Researcher: A helical glutamate, set among greasy side chains, stands out at this site on an Escherichia helix-turn-helix domain-containing protein. The binder is an antibody Fv.

The target sequence is: MKFVTVLLPEYNIEVCLPIKINLTVAEMVILELLLQGKDVSEIATYRQKSPKTISSQKLQLYKKLGIKNDILFWREVILRYNIMISCLPKANITNNIF

The starting design is: VH: QVQLQESGPGLVKPSETLSLTCTVSGFIISEFSFHWVRQAPGKGLEWLGVINNDGTTKYNTPFTSRLTISVDTSKNQFSLKLSSVTAADTAVYYCARERLLEFGHWGQGTLVTVSS VL: EIVLTQSPDFQSVTPKEKVTITCRASQSVDDSLHWYQQKPDQSPKLLIKHITIRESGIPSRFSGSGSGTDFTLTINSLEAEDAATYYCQQSDEYPWTFGQGTKLEIK

Predicted structure:
Amino acid sequence: MKFVTVLLPEYNIEVCLPIKINLTVAEMVILELLLQGKDVSEIATYRQKSPKTISSQKLQLYKKLGIKNDILFWREVILRYNIMISCLPKANITNNIF
Amino acid sequence: QVQLQESGPGLVKPSETLSLTCTVSGFIISEFSFHWVRQAPGKGLEWLGVINNDGTTKYNTPFTSRLTISVDTSKNQFSLKLSSVTAADTAVYYCARERLLEFGHWGQGTLVTVSS
Amino acid sequence: EIVLTQSPDFQSVTPKEKVTITCRASQSVDDSLHWYQQKPDQSPKLLIKHITIRESGIPSRFSGSGSGTDFTLTINSLEAEDAATYYCQQSDEYPWTFGQGTKLEIK
């Protein structure tokens, strides 16, 4: 099991998404940025790629994760993948929700 | 609040084994890859090696015969042993957690001096 | 082994000026090039990952660019707190390697 992790400094926490599916480094980078709340345009700026390229990579990521569209992204992250909120020392009791 | 903390003797005699421990808090250690990086006084950063989440290791070429990296999941610790040390091994030693092929979290570092 | 060569080794800089630090790799490292800042007696701190992506909490005056073998860290308006040593690092292949470092001082 691999973890995609995002540091949220405003909240002083690290959220962890357990992933059993093999993702490429590029796919994991996009997933990390989506978990930070970035949209395709922002991700394209950060990656210095076209929005079309990022949108295509996001659709491929969604296909691997079984996520149909953006509206369902957070539902699947929360319910199917059980995103964890890591707050020491109590992080292990939770499939916490954003 | 991911935290890494190096610990071990600050002074090691030549030809002996340098032994350091990195204690990890804020997550499940067995799910991540951990690295050791060192920095001789006034010098740059040198990658030493990694222990991956599946227990496999990779060491930088000059250290293949002298370096062992291991993990103790029950103590949430991973360790470095460097045998047959010389003055050239005097450095600040850092442990670091790999995120996506980069080091997002570092320990504070511990100075190890190799001297008689 | 992939050698990363930074330029310059040392630079004395006036506050508010633009600073450019380069990193040249001996072979392509794809997107696996990262930048760290290290202040005296401190651990390195991740600034930029995967060439262009700022780590959370890093000021927008820091930016990264480049591709293949030639990479650049830019500080658009230097602050006094930016006096530090900067390292590039590749993770495209083992052994992972760092550049030799670039020390920035304030005039």
């Amino acid at each position: 099991m691999k973890f995609v992790t995002v540091l949220l400094p405003e909240y002083n926490i690290e959220v962890c998404l357990p992933i059993k599916i093999n993702l490429t480094v590029a796919e994991m980078v996009i997933l990390e940025l989506l978990l930070q709340g970035k949209d395709v345009s922002e991700i394209a700026t950060y990656r210095q790629k076209s929005p079309k390229t990022i949108s295509s990579q996001k659709l491929q990521l969604y296909k691997k994760l079984g996520i149909k569209n953006d509206i369902l992204f957070w539902r699947e992250v929360i319910l199917r993948y059980n995103i964890m909120i890591s707050c020491l020392p109590k992080a292990n009791i939770t499939n916490n929700i954003f | 609040q991911v935290q890494l903390q190096e610990s071990g003797p600050g002074l090691v005699k030549p030809s002996e084994t340098l032994s350091l421990t990195c204690t990890v808090s804020g997550f499940i250690i067995s799910e991540f890859s951990f690295h050791w990086v060192r920095q001789a006084p006034g010098k740059g950063l040198e990658w030493l090696g990694v222990i991956n989440n599946d227990g496999t290791t990779k060491y930088n070429t000059p250290f293949t015969s002298r370096l062992t990296i291991s993990v103790d999941t029950s103590k949430n610790q991973f360790s470095l042993k460097l045998s047959s040390v010389t003055a050239a091994d005097t450095a600040v030693y850092y442990c670091a957690r790999e995120r996506l092929l980069e080091f997002g979290h570092w320990g504070q570092g511990t100075l190890v001096t190799v001297s008689s | 082994e992939i050698v990363l060569t930074q330029s310059p080794d040392f630079q004395s800089v006036t506050p508010k000026e633009k600073v450019t630090i380069t990193c040249r790799a001996s072979q392509s490292v794809d997107d696996s090039l990262h930048w760290y800042q290290q202040k005296p007696d401190q651990s390195p701190k991740l600034l930029i990952k995967h060439i262009t992506i700022r780590e959370s909490g890093i000021p927008s005056r820091f930016s990264g660019s480049g591709s293949g073998t030639d990479f650049t860290l830019t500080i658009n308006s230097l602050e006094a707190e930016d006096a530090a040593t900067y390292y590039c690092q590749q993770s495209d292949e083992y052994p992972w390697t760092f550049g030799q470092g670039t020390k920035l001082e304030i005039k």

Modeller: Each effect I describe rests on an assessment of a predicted interface, so structures and outcomes alike are computed, not measured. Numbering is sequential along each chain and follows no antibody scheme. Binder residues carry VH or VL, and all others are the target's. Each step is compared with the template, the best design so far.

Researcher: VH Phe32, in CDR-H1, rests against target Phe3 and Thr5. Does VH Phe32→Ile raise, lower or preserve binding?

Modeller: It lowers predicted binding, so the template stays. The variant has no reliable placement on the target. Isoleucine branches close to the backbone, which may fit poorly beside this strand.

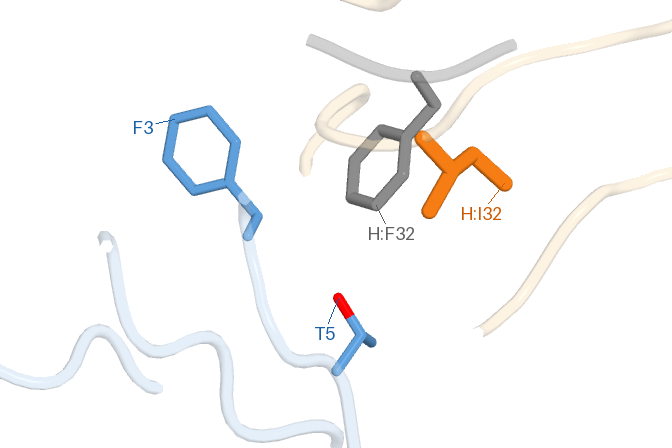
VH Phe32→Ile by target Phe3 and Thr5, with the old side chain gray, the new one orange and the target's residues blue. In every panel, a dashed line is a polar contact in that particular model; the description keeps to bonds found in a majority of the models.

Researcher: VH Arg99, in CDR-H3, forms a salt bridge with that helical glutamate, Glu32, and VL Asp31, in CDR-L1, forms one with Arg47. Would VH Arg99→Asn + VL Asp31→Glu make the binder better?

Modeller: Probably, yes, and this becomes the template. VL Glu31 pairs with both Arg47 and target Lys49, while VH Asn99 only grazes Phe3 and Thr5. VH Gly26 loses its backbone hydrogen bond to Ser86. Glutamate's longer reach may help, but either substitution could be responsible.

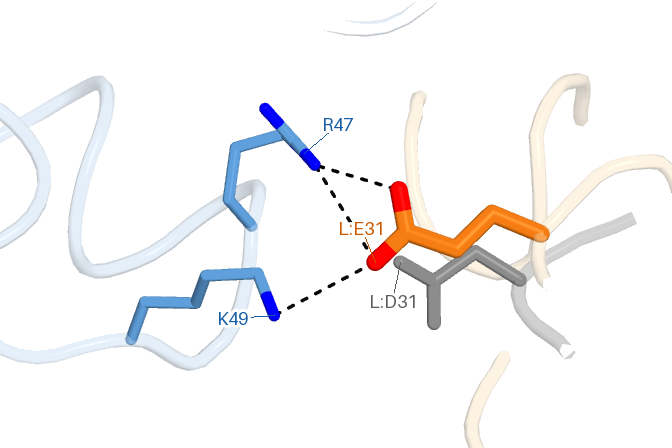
VL Asp31→Glu with target Arg47 and Lys49.

Researcher: VH Glu31 lies against Phe3, and VH Leu100 against the helix at Met28 and Val29. If built, would VH Glu31→Arg + VH Leu100→Ser beat the template?

Modeller: Probably not; they'd be about even, so neither is kept. VH Arg31 touches Phe3 and Met84, and VH Ser100 touches Met28 and hydrogen-bonds to Glu32. The pose shifts, VH Phe32 trades Thr5 for Cys16, and VH Leu101 leaves Val25. Gains and losses plausibly cancel.

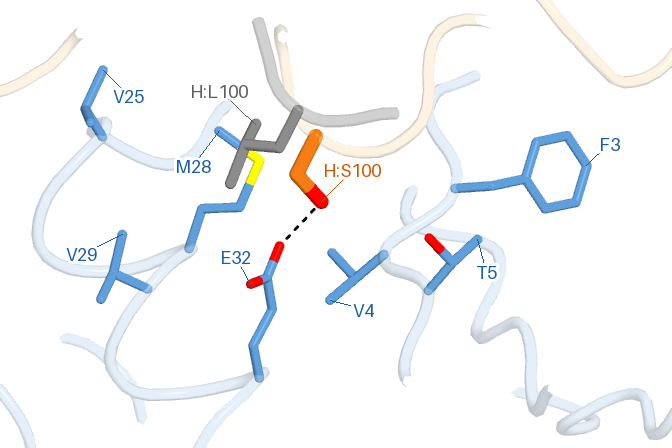
VH Leu100→Ser near target Val25, Met28, Val29 and Glu32.

Researcher: VH His105, in CDR-H3, hydrogen-bonds to Glu14. Is it true that VH His105→Lys would impair recognition?

Modeller: Not true; predicted recognition stays steady, and the template keeps histidine. The lysine hardly reaches Glu14, so its charge seems to add little. VH Asn99 gains a hydrogen bond to the Thr5 backbone, while VH Phe32 loses Thr5 and VL Ser56 loses its bond to the Leu7 backbone.

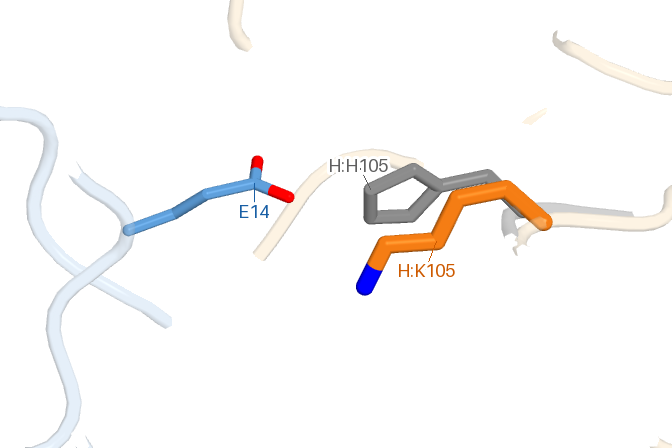
VH His105→Lys beside target Glu14.

Researcher: VH Phe32 sits on Phe3 and Thr5, while VH Ser33 has no lasting contact. What does VH Phe32→Leu + VH Ser33→Asn do to binding?

Modeller: It raises modelled binding, and both are carried forward. VH Leu32 only brushes Thr5 and Cys16, and VH Asn33 makes no steady contact, but the pose moves. VH Phe27 now meets Glu14, VH Glu31 meets Met84, and VH Asn99 hydrogen-bonds to Thr5, while VL Ser56 lets go of Leu7 and Pro9. The benefit may come indirectly, from reseating the loops on the strands.

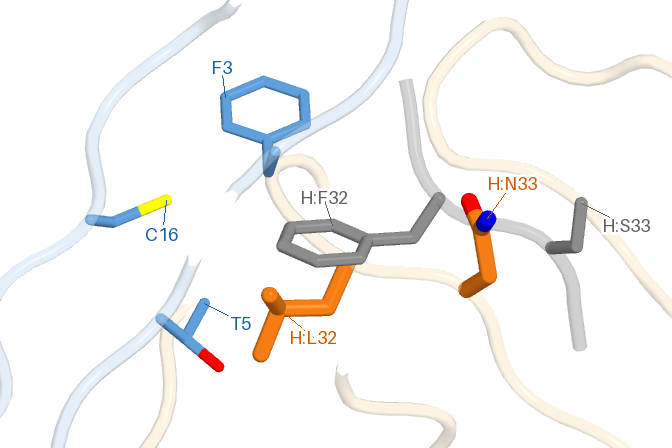
VH Phe32→Leu + VH Ser33→Asn with target Phe3, Thr5 and Cys16.

Researcher: In CDR-L2, VL His50 contacts Val29, and VL Ile53 lies against Tyr46 and Arg47. Would VL His50→Glu + VL Ile53→Trp be an improvement?

Modeller: Probably not; it looks far worse and is dropped. No dependable pose emerges. A charge beside nonpolar Val29 could be costly, as could a bulky ring against the helix.

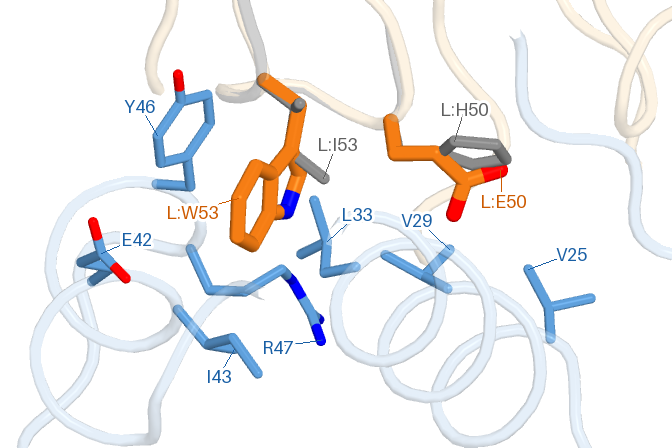
VL His50→Glu + VL Ile53→Trp, laid onto the template's pose, near target Val29, Leu33, Tyr46 and Arg47.

Researcher: VH Asn53, in CDR-H2, hydrogen-bonds to the Met1 backbone and touches Phe3. VL Thr52 bonds to the Tyr46 backbone and touches Gln48. Would a VH Asn53→Thr + VL Thr52→Leu variant outbind the template?

Modeller: Probably not; it is predicted to fall far short, and its placement is uncertain. Leucine lacks threonine's hydroxyl, and threonine is shorter than asparagine, so both bonds to the target's backbone may be at risk.

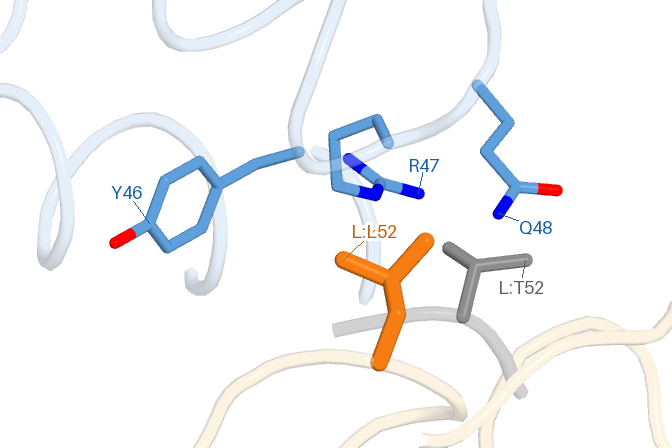
VL Thr52→Leu by target Tyr46, Arg47 and Gln48.

Researcher: VH Asn53 holds Met1 and Phe3, while VH Asn99 nestles against Thr5 and hydrogen-bonds to it and to Glu32. VH Asn53→Tyr + VH Asn99→Tyr would impair recognition. True?

Modeller: True, predicted recognition suffers badly, so both asparagines stay. The new contacts can't be read with confidence, but large rings may not fit where small amides make close hydrogen bonds.

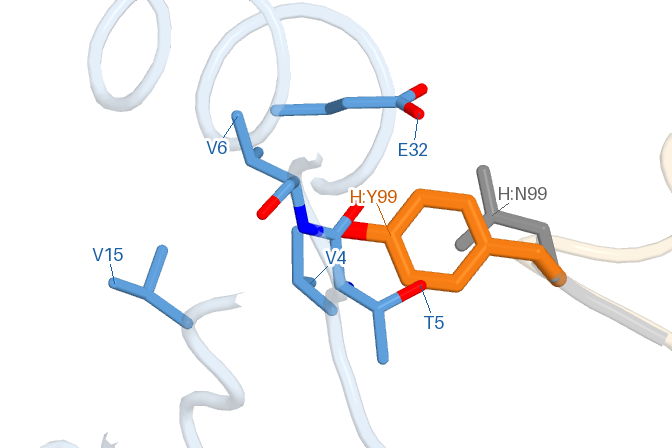
VH Asn99→Tyr, overlaid on the template's pose, near target Thr5, Val15 and Glu32.

Researcher: VH Asn99 links Thr5 and Glu32, and VL Glu31 pairs with Arg47 and target Lys49. Does VH Asn99→Arg + VL Glu31→Asp, restoring the starting residues, raise, lower or preserve binding?

Modeller: It lowers computed binding sharply and leaves no trustworthy pose. That agrees with the earlier comparison of these pairs, though again the compact amide and the longer acid can't be judged separately.

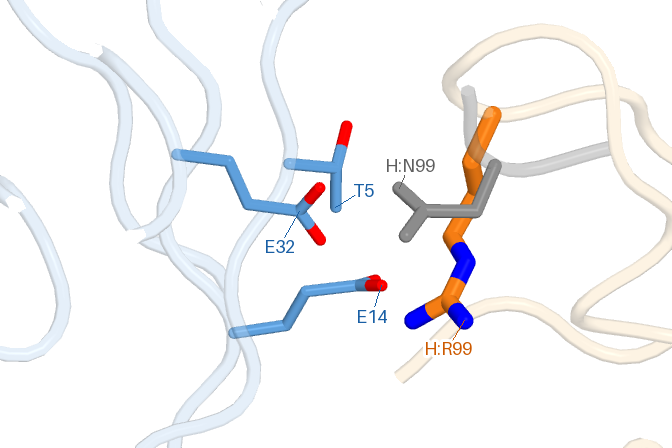
VH Asn99→Arg with target Thr5, Glu14 and Glu32.

Researcher: VL Glu31 has those two salt bridges, and VL Ile53 leans on Tyr46 and Arg47. Would VL Glu31→Tyr + VL Ile53→Glu make a better binder?

Modeller: Probably not; it looks much worse, with no settled position on the target. Tyrosine cannot form salt bridges, and glutamate puts a charge where a nonpolar side chain sat. Either might explain the drop.

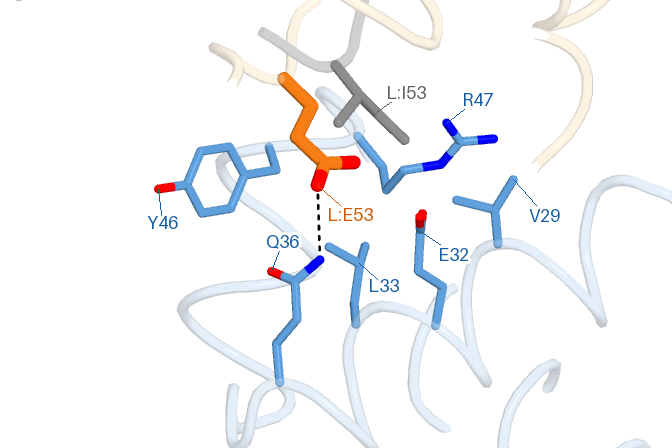
VL Ile53→Glu near target Leu33, Tyr46 and Arg47.

Researcher: VH Gly26, in CDR-H1, currently has no stable contact, and VH Leu100 covers Met28 and Val29. Assuming VH Gly26→Ala + VH Leu100→Trp were built, would it beat the template?

Modeller: Most likely, yes, and it becomes the template. The VH Ala26 backbone hydrogen-bonds to Ser86, and VH Trp100 spreads across Lys2, Phe3, Val25 and Met28. VH Asn33 and VH Glu98 gain contact with Phe3, though VH Asn99 loses its bond to Glu32. The gain may reflect broader packing, the backbone bond or both.

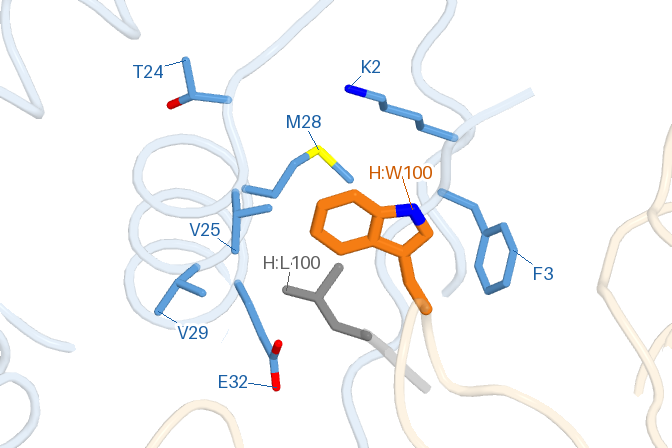
VH Leu100→Trp among target Lys2, Phe3, Val25, Met28 and Val29.

Researcher: VH Ala26 bonds to Ser86, and VH Asp54, in CDR-H2, just skims Met1. Is it true that VH Ala26→Lys + VH Asp54→Ser would harm recognition?

Modeller: True, the predicted harm is large, and the template stands. No credible pose results, and the old contacts, one through the backbone and one marginal, don't explain why.

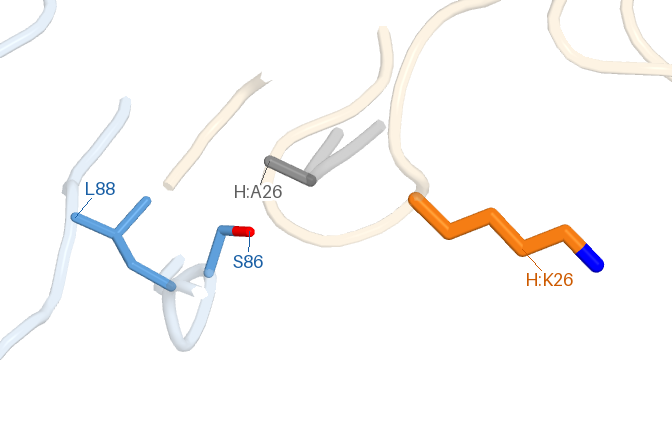
VH Ala26→Lys, placed on the template's pose, by target Ser86 and Leu88.

Researcher: In this template VH Asn53 bonds to the Met1 backbone, and VL Glu31 pairs with Arg47. Where does VH Asn53→Asp + VL Glu31→Arg leave binding?

Modeller: Far lower, by prediction, with the pose unresolved. Arginine would face a like charge in Arg47, and aspartate lacks asparagine's hydrogen-bond donor. Both are plausible costs.

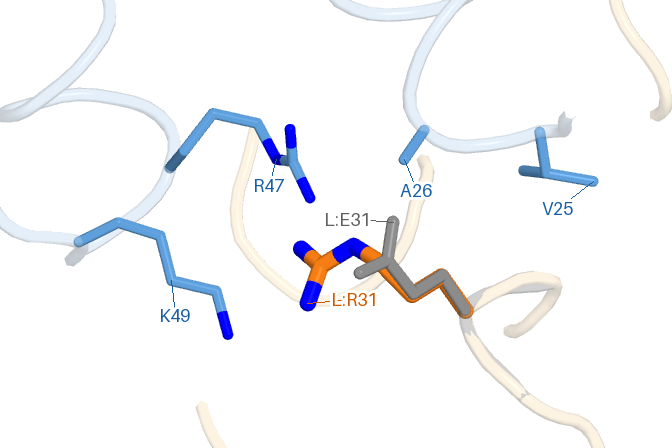
VL Glu31→Arg, laid onto the template's pose, near target Arg47 and Lys49.

Researcher: VH Asn53 has that bond to Met1, and VH His105 has one to Glu14. Would VH Asn53→Leu + VH His105→Arg improve the binder?

Modeller: Probably not; it looks far worse and can't be placed reliably. Leucine's side chain cannot hydrogen-bond. Lysine is tolerated at VH position 105, which casts some suspicion on the leucine, but arginine is bulkier and may contribute.

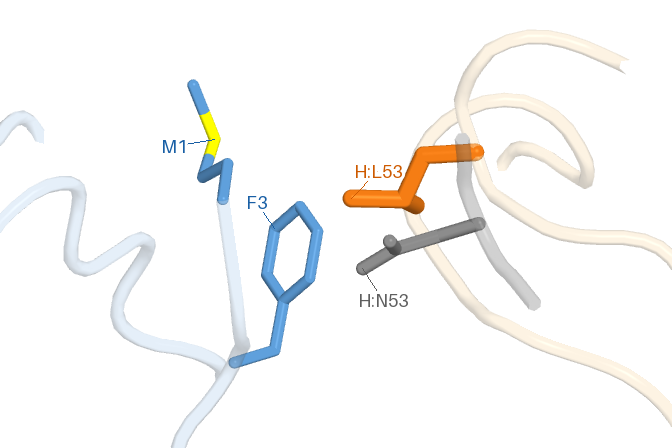
VH Asn53→Leu beside target Met1 and Phe3.

Researcher: VH Asn33 touches Phe3, and VH Asn99 hydrogen-bonds to Thr5. If made, would VH Asn33→Ser + VH Asn99→Gly outdo the template?

Modeller: Probably not; it is expected to trail by a wide margin, without a clear pose. Glycine removes a bonding side chain and may loosen CDR-H3, while serine offers Phe3 less surface.

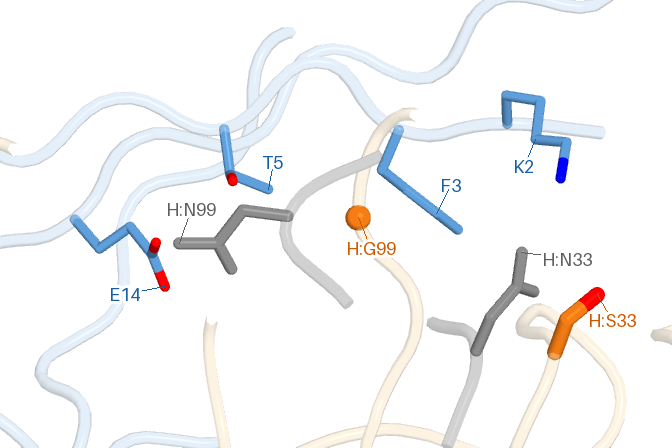
VH Asn33→Ser + VH Asn99→Gly with target Lys2, Phe3, Thr5 and Glu14.

Researcher: Take the hydrogen bonds from VH Asn53 to Met1 and from VH Asn99 to Thr5. VH Asn53→Tyr + VH Asn99→Asp would impair recognition. True?

Modeller: True, modelled recognition is severely impaired, and neither is kept. With no firm pose, I can only infer that tyrosine may crowd the start of the target chain, or that aspartate may be repelled by nearby Glu32.

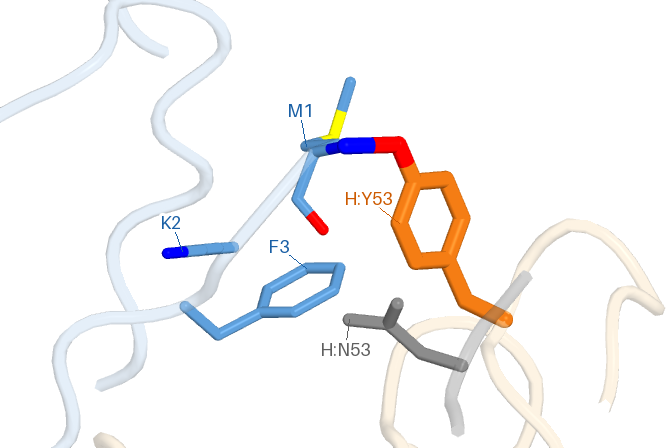
VH Asn53→Tyr by target Met1, Lys2 and Phe3.

Researcher: VH Trp100 spans Lys2, Phe3, Val25 and Met28. Does VH Trp100→Ile raise, lower or preserve binding?

Modeller: It raises predicted binding and is kept. VH Ile100 fits against Val4, Met28, Val29 and Glu32. Next door, VH Asn99 settles onto Thr5 and gains hydrogen bonds to its backbone and to Glu32. As a lone substitution, isoleucine earns the credit, perhaps because it covers the helix while leaving its neighbour room.

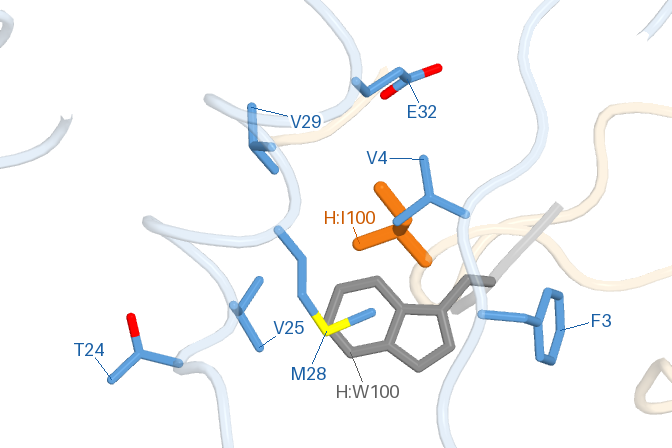
VH Trp100→Ile among target Phe3, Val4, Met28, Val29 and Glu32.

Researcher: Which design is best overall?

Modeller: That one, which is predicted to bind far better than the start. It carries VH Gly26→Ala + VH Phe32→Leu + VH Ser33→Asn + VH Arg99→Asn + VH Leu100→Ile + VL Asp31→Glu.

Its sequence is: VH: QVQLQESGPGLVKPSETLSLTCTVSAFIISELNFHWVRQAPGKGLEWLGVINNDGTTKYNTPFTSRLTISVDTSKNQFSLKLSSVTAADTAVYYCARENILEFGHWGQGTLVTVSS VL: EIVLTQSPDFQSVTPKEKVTITCRASQSVDESLHWYQQKPDQSPKLLIKHITIRESGIPSRFSGSGSGTDFTLTINSLEAEDAATYYCQQSDEYPWTFGQGTKLEIK

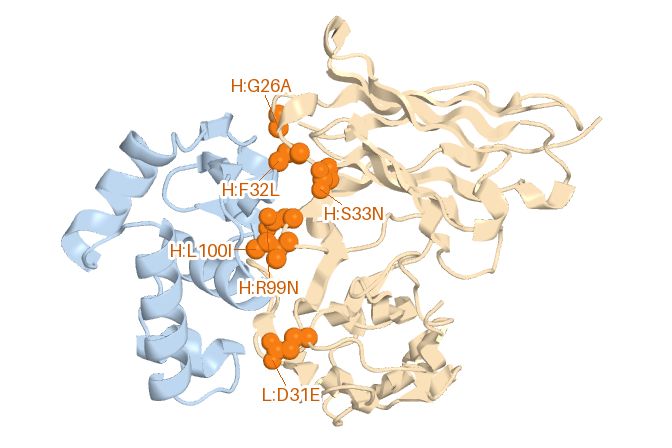
The whole final complex, with the target pale blue, the binder pale orange and side chains that differ from the start as orange spheres.

Researcher: What does this target want from a binder?

Modeller: At the centre, the predictions favor a small neutral amide at VH position 99, linking Thr5 and Glu32, beside a compact hydrophobic residue at VH position 100 for Met28 and Val29. Isoleucine outranks tryptophan there, though it is never compared directly with leucine. VH Leu101 covers Val25, and VL Lys49 supplies a salt bridge to Glu32.

Along the strands, they favor VH Leu32 with VH Asn33 against Phe3. VH Phe27 lies across Cys16 and Met84, while VH Arg97 and VH His105 engage Glu14. Nearby, VH Asn53 bonds to the Met1 backbone. Every variant replacing it fares far worse, although each carries a second substitution.

On the light chain, they favor glutamate at VL position 31 for Arg47 and target Lys49, a hydroxyl at VL position 52 for the Tyr46 backbone, and moderately sized VL His50 and VL Ile53 against the helices.

They argue against isoleucine at VH position 32. More tentatively, since the evidence comes from paired substitutions, they disfavor bulk, charge or glycine at VH position 99, losing the acid at VL position 31, and placing acids or a large ring where CDR-L2 meets the helices.